# Designing a helical minibinder against a Knr4/Smi1-like protein

The site on this Knr4/Smi1-like domain-containing protein from Nannocystis posed a problem of mixed chemistry. A binder had to cover a helical surface bearing isoleucine, threonine and alanine side chains, along with neighbouring loops and strands, while accommodating the arginines and acidic residues among them.

Target sequence: MDYDLADAVAKLKDIFTRRDIPTRFGKAPPAVVDELRNTLRIPSRYRAFLQEADPVDVETVTPTERVRLIPSDRLAVEQRIGEDGWQKNWVVIARSTLRGDLYFLDISRLDAEGDCPVFSVTTGAHSYQPALHASSFEQFLRILATNMEAAA

Starting design, a minibinder of 66 residues: DRERRRALRALIRATAREVLTAFRAFLESVRGHRSGSASKQEVKDRFAAFQSVARRLAREIRELAQ

Backbone model:
């Protein structure tokens, strides 16, 4: 895991600890990550995140939002591939447990760091209308940590 | 449906308060950066967090209009 991604993860872990919110990070087995790479084409930075800090039980909390990160062993079953209007290059990585929004990586937009932007959509609508949420998965983690810190 | 609109209006008010909190935190980080007490990364993070909550508020308002 590169320094910038590791720093984002550390900041997220620090805010959970400071707020005494139970969390569990793990390490996805290499075989699991390889299968996800082959089936979902998840980008290298996100694969490193799963290998080093698999979000086994991780949910950020603010007064108006709860965002659950999807662990490696649930990632395949949480996908929406095949649904009407869902694009094949959208990989779900988190969901709002409060409002039903989904957060996805657009893997068609891979950057030089091996990262992808994160978009959000509201579930339940026939027509998905993605909105840019974060410029990268790294930035997504930083947004989650910062919002949770500000709400404290 | 009255219940839904009532809940959504309450959510909008709460989200608006979060937008203001995030904006104030961003401004404080800008002042801190000018004085050397906040990093450039902290300023970027607070701005991104503010934008994310502001976009969420806009979405909630659109939902109410439907």

Nothing here was measured: a model predicted the structures, and every effect on binding came from its assessment of the interface. Each variant was built from the best design so far, called the reference, and compared with it. All changes were in the binder, whose helices 1 and 2 both met the target in the starting model.

## A49L

Binder A49, in helix 2, rested against target T146 and was replaced with leucine. The variant was less likely to bind, by the model, and was dropped. No reliable pose emerged, so the leucine's contacts were unknown. Alanine can fit where two helices approach closely, and the larger side chain may have lacked room.

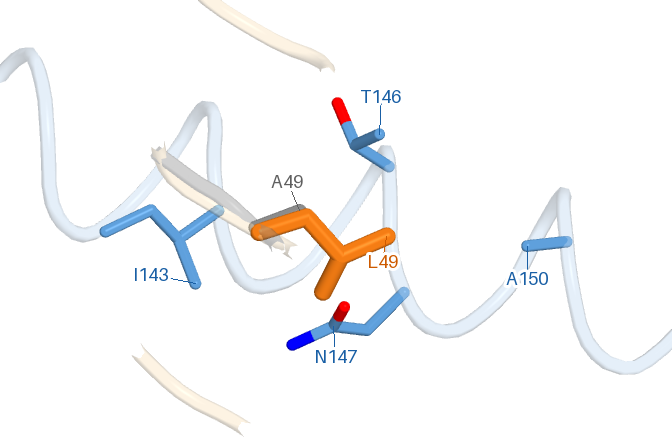
A49L overlaid on the reference pose near target I143, T146, N147 and A150, with the old side chain gray, the new one orange and target residues blue. Throughout, dashed lines are the polar contacts of just the one model drawn; the text goes by what most predictions agree on, which may be fewer bonds.

## T21I

T21, in helix 1, only grazed target A150 before it was changed to isoleucine. The calculation disfavored the change, and the starting design remained the reference. The model could not place this variant with confidence. A more hydrophobic neighbour for an alanine was chemically reasonable, and the contacts did not explain the result.

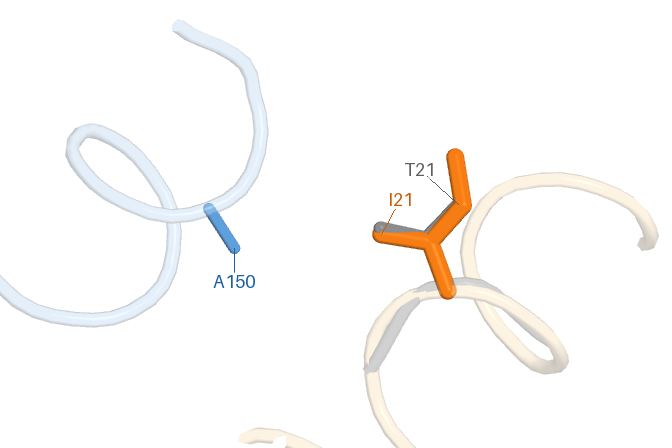
T21I overlaid on the reference pose beside target A150.

## A22L

The next residue along helix 1, A22, had no consistent contact with the target and was changed to leucine. The modelled interface improved greatly, and the variant became the reference. L22 lay against target A150. The longer side chain probably bridged a gap that alanine could not, adding nonpolar contact with the target helix.

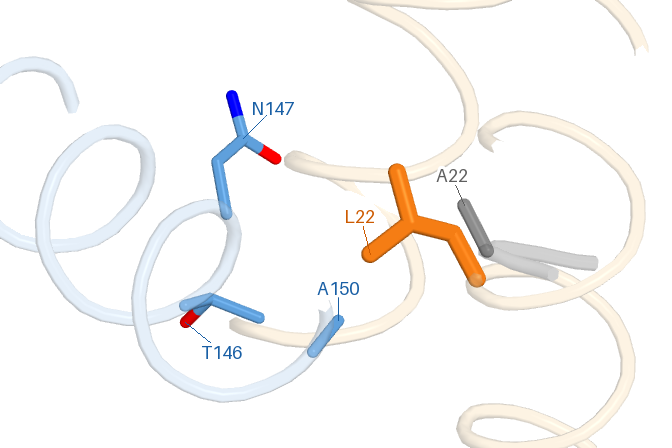
A22L with target T146, N147 and A150.

## D45H

Histidine replaced D45, a helix 2 residue that lay against target R142 and formed a salt bridge with it. This was predicted to impair binding severely and was not kept. The complex had no dependable pose. Histidine is mostly uncharged at neutral pH, so loss of the charge pair was a likely cause, although this variant alone could not exclude a poor fit of the ring.

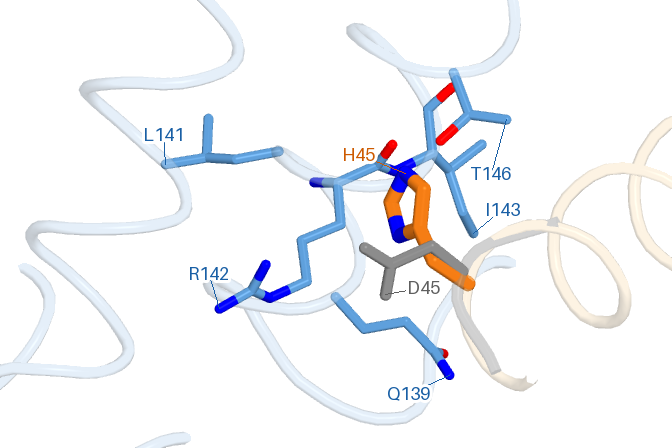
D45H overlaid on the reference pose near target Q139, R142, I143 and T146.

## D45A

The same aspartate, the partner of target R142, was next shortened to alanine. By the model, this variant was far less likely to bind, and D45 stayed. Again the binder's placement was uncertain. Alanine is small and suits a helix, so crowding was an unlikely explanation, and the result pointed to the missing carboxylate.

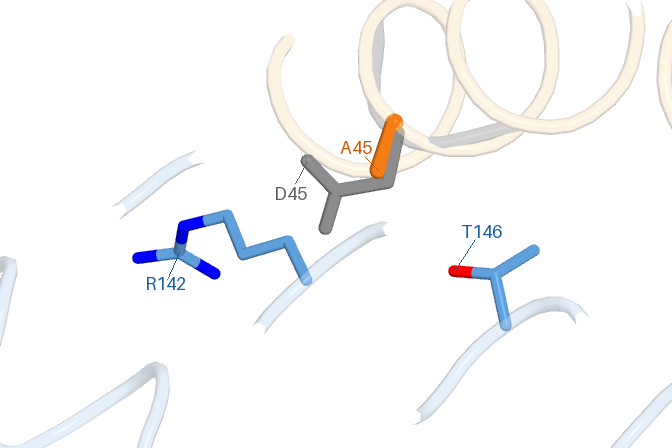
D45A overlaid on the reference pose near target R142 and T146.

## R56I and R59I

Two helix 2 arginines were changed to isoleucine together. R56 had hydrogen-bonded to target T64, including its backbone, and leaned on target R99. R59 had formed a salt bridge with target D101, and both arginines had held positive charge near R99.

The calculation strongly disfavored the pair, which was discarded. No trustworthy pose was found. Any relief of charge repulsion was probably outweighed by the loss of polar bonds that isoleucine cannot make, but the effects of the two changes could not be separated.

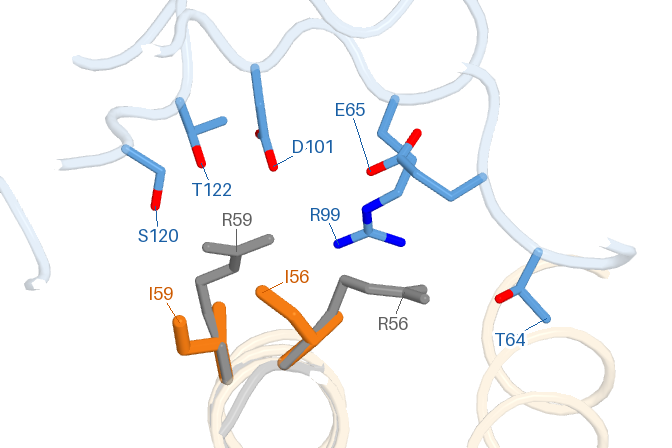
R56I and R59I overlaid on the reference pose near target T64, E65, R99 and D101.

## E18F

In helix 1, E18 sat against target T64 and hydrogen-bonded to it, backbone included. Phenylalanine was put in its place. The change was predicted to improve binding and joined A22L in the reference.

F18 contacted target T62 and P63 as well as N147, A150 and A151 on the target helix. Binder R56 also shifted, giving up its bond to the T64 backbone and its contact with R99 to lie against target E65 in a salt bridge. The broad nonpolar ring apparently spanned the space between loop and helix, which, with the new charge pair, seemed to outweigh the lost hydrogen bonds.

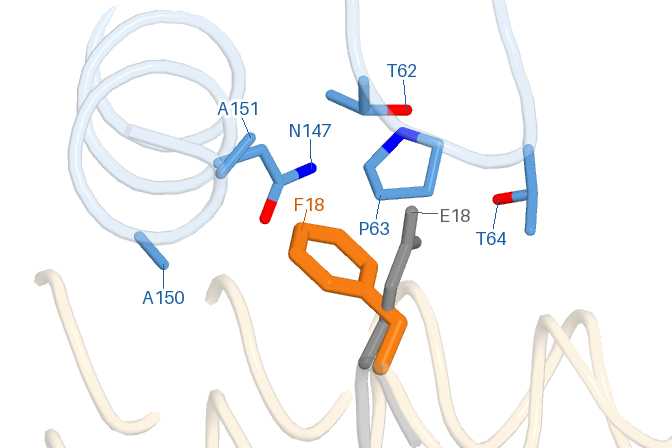
E18F with target T62, P63, T64, N147, A150 and A151.

## A14P

A14, in helix 1, made only glancing contact with target T64 and was changed to proline. Predicted binding was essentially unchanged, so the reference kept alanine.

P14 likewise only brushed T64. Elsewhere, binder R4 gained contact and a hydrogen bond with target T122, and binder T15 hydrogen-bonded to target R99. Binder R56 lost its hydrogen bond to T64 and its packing against E65, while binder R59 was no longer near R99. Proline tends to distort helices, and it may have caused a small rearrangement whose gains and losses cancelled.

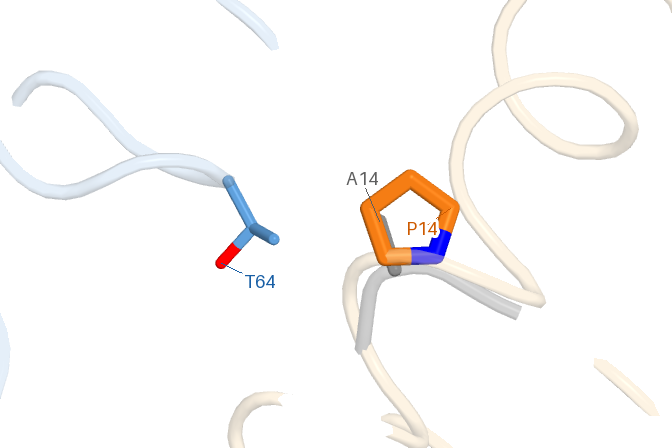
A14P beside target T64.

## E60R

E60, in helix 2, formed a salt bridge with target R99, and this variant reversed its charge with arginine. The modelled interface deteriorated sharply, and the change was rejected. R60 put a positive charge beside R99, although binder R59 no longer lay close to that residue. Repulsion between the new arginine and R99 was the likely cause; the variant did not show whether the salt bridge itself was needed.

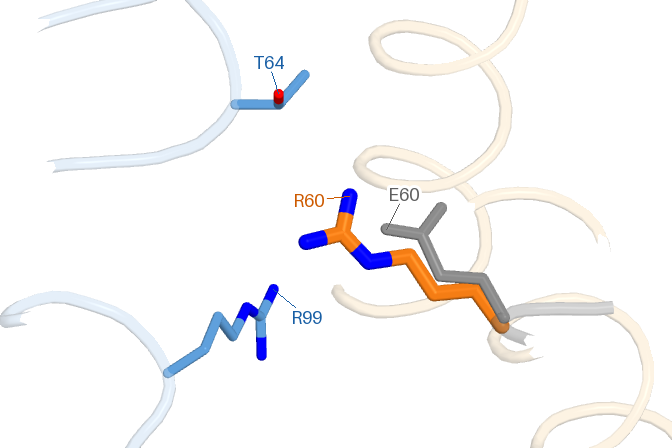
E60R with target T64 and R99.

## F18L

Leucine replaced F18, whose ring reached from target T62 and P63 across to N147, A150 and A151. The variant was disfavored by the calculation, and phenylalanine was retained.

L18 only skimmed target T64, A150 and A151. Binder T21 came to rest on A150, and binder S52 and R55 gained hydrogen bonds to target H133, the latter through the target backbone, but these did not compensate. Hydrophobicity alone seemed insufficient here, probably because leucine lacked the ring's reach and flat face.

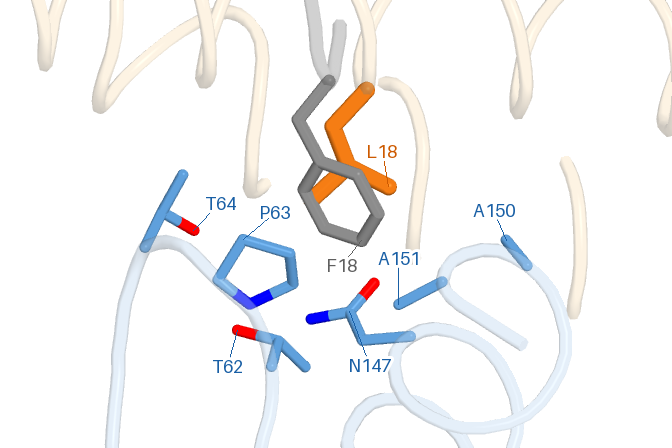
F18L with target T62, P63, T64, N147, A150 and A151.

## A14M and D45G

This variant combined methionine at A14, which had lightly touched target T64, with glycine at D45, the salt-bridge partner of target R142. It was much less likely to bind, by the model, and neither change was carried forward.

The prediction did not settle on a pose. Given the earlier results at position 45, losing the carboxylate could have been enough, and glycine also tends to destabilize helices. The effect of A14M remained unknown.

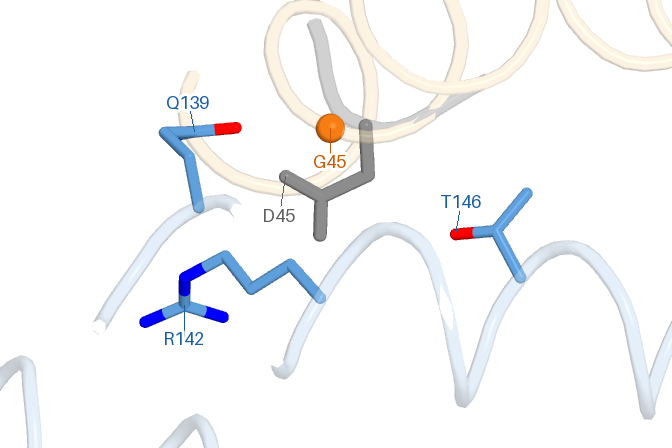
D45G with target Q139, R142 and T146.

## T15N

T15, in helix 1, had marginal contact with target T64 and was changed to asparagine. A large impairment of binding was predicted, and the threonine stayed. N15 nevertheless lay against T64 and hydrogen-bonded to it, so the contacts did not account for the outcome. Asparagine's modest helix propensity or the cost of partly burying its amide might have contributed.

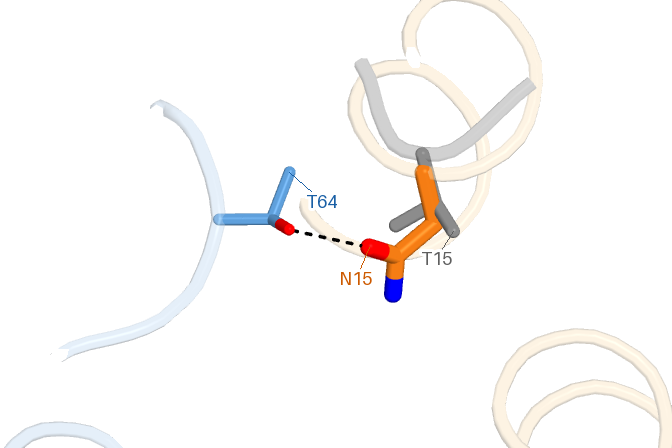
T15N beside target T64.

## S52A and E60L

Two polar residues in helix 2 became nonpolar. S52, which lay against target I143, was changed to alanine, and E60, which paired with target R99, to leucine. The calculation favored the combination, and both changes entered the reference.

A52 kept the contact with I143, L60 lay along R99, and binder R59 was no longer close to R99. Alanine suits both a helix and an isoleucine neighbour, while leucine can cover the aliphatic part of an arginine. Neither change was tested alone, so neither could be credited. The salt bridge from position 60 was dispensable in this combination, which supported repulsion as the explanation for E60R.

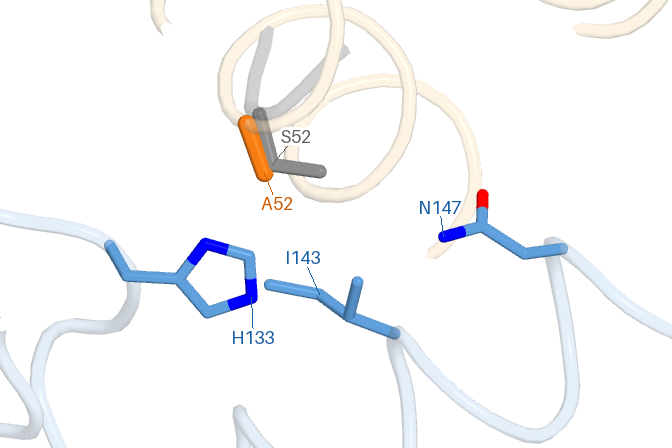
S52A with target H133, I143 and N147.

## D45K

Lysine replaced D45, reversing the charge of the residue paired with target R142. The change was predicted to impair binding heavily and was set aside. The model offered no reliable arrangement of the complex. Lysine would be expected to repel R142, but the feature shared by all the replacements tried here was loss of the negative charge.

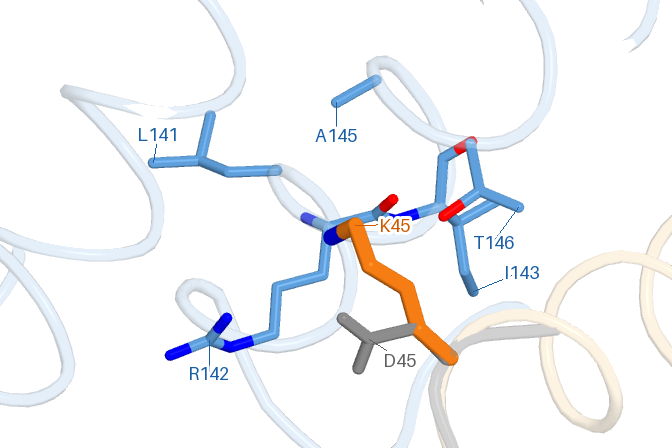
D45K overlaid on the reference pose near target R142, I143 and T146.

## R4E

R4, near the start of helix 1, had no lasting contact with the target in the reference and was changed to glutamate. The variant was about as likely to bind, by the model, and the reference was left alone. E4 also made no consistent contact. The position probably lay too far from the interface for its charge to matter.

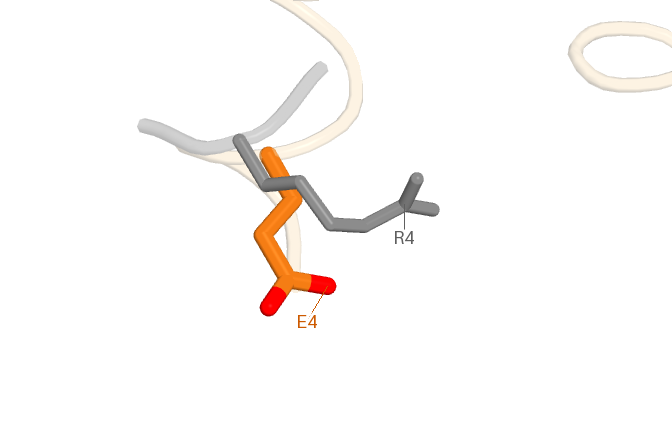
R4E, with no target residue close enough to be drawn.

## F18H

F18, seated among target T62, P63, N147, A150 and A151, was changed to histidine. The modelled interface deteriorated greatly, so F18 remained. H18 touched N147 and hydrogen-bonded to target T64 but lost the ring's other contacts. Like glutamate, it bonded to T64 without covering the nonpolar patch, which suggested that a ring had to be both large and hydrophobic to serve here.

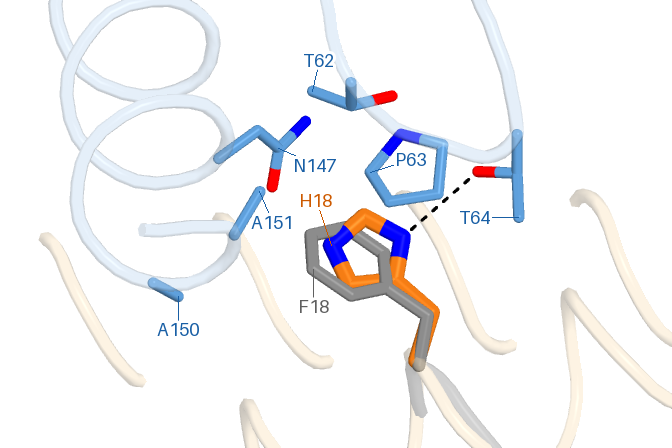
F18H with target T62, P63, T64, N147, A150 and A151.

## The resulting design

The best design carried E18F, A22L, S52A and E60L. It had a confidently modelled interface and was far more likely to bind, by the model, than the starting design.

Final sequence: DRERRRALRALIRATARFVLTLFRAFLESVRGHRSGSASKQEVKDRFAAFQAVARRLARLIRELAQ

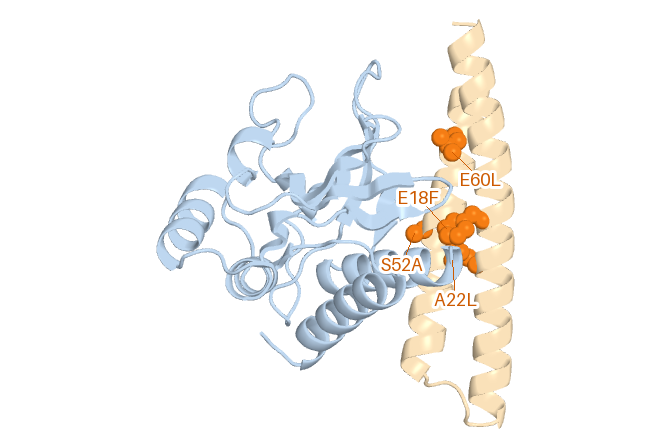
The final complex, with the target pale blue, the binder pale orange and the side chains that differ from the start as orange spheres.

## What the predictions favored for this target

The calculations favored an acidic residue at binder position 45, opposite target R142, and a large nonpolar ring at position 18, between target P63 and A150. Aspartate and phenylalanine were the best residues tried there. Leucine at position 22 brought a large predicted gain, although its contact with A150 was not among those of the final model.

Along the target helix, the favored design used small side chains: binder A48, A49 and A52 faced target Q139, I143 and T146. Further along helix 2, binder R56 supplied polar bonds to target T64 and E65, and binder R59 hydrogen-bonded to target S120. Target R99 was met by binder L11 and L60, with a salt bridge from binder E63.

The predictions argued against removing the charge at 45, placing a positive charge at 60, or replacing the arginines at 56 and 59 together with isoleucine. They also disfavored smaller or polar residues at 18, leucine at 49, isoleucine at 21 and asparagine at 15. An added hydrogen bond to target T64 was not in itself a sign of better predicted binding.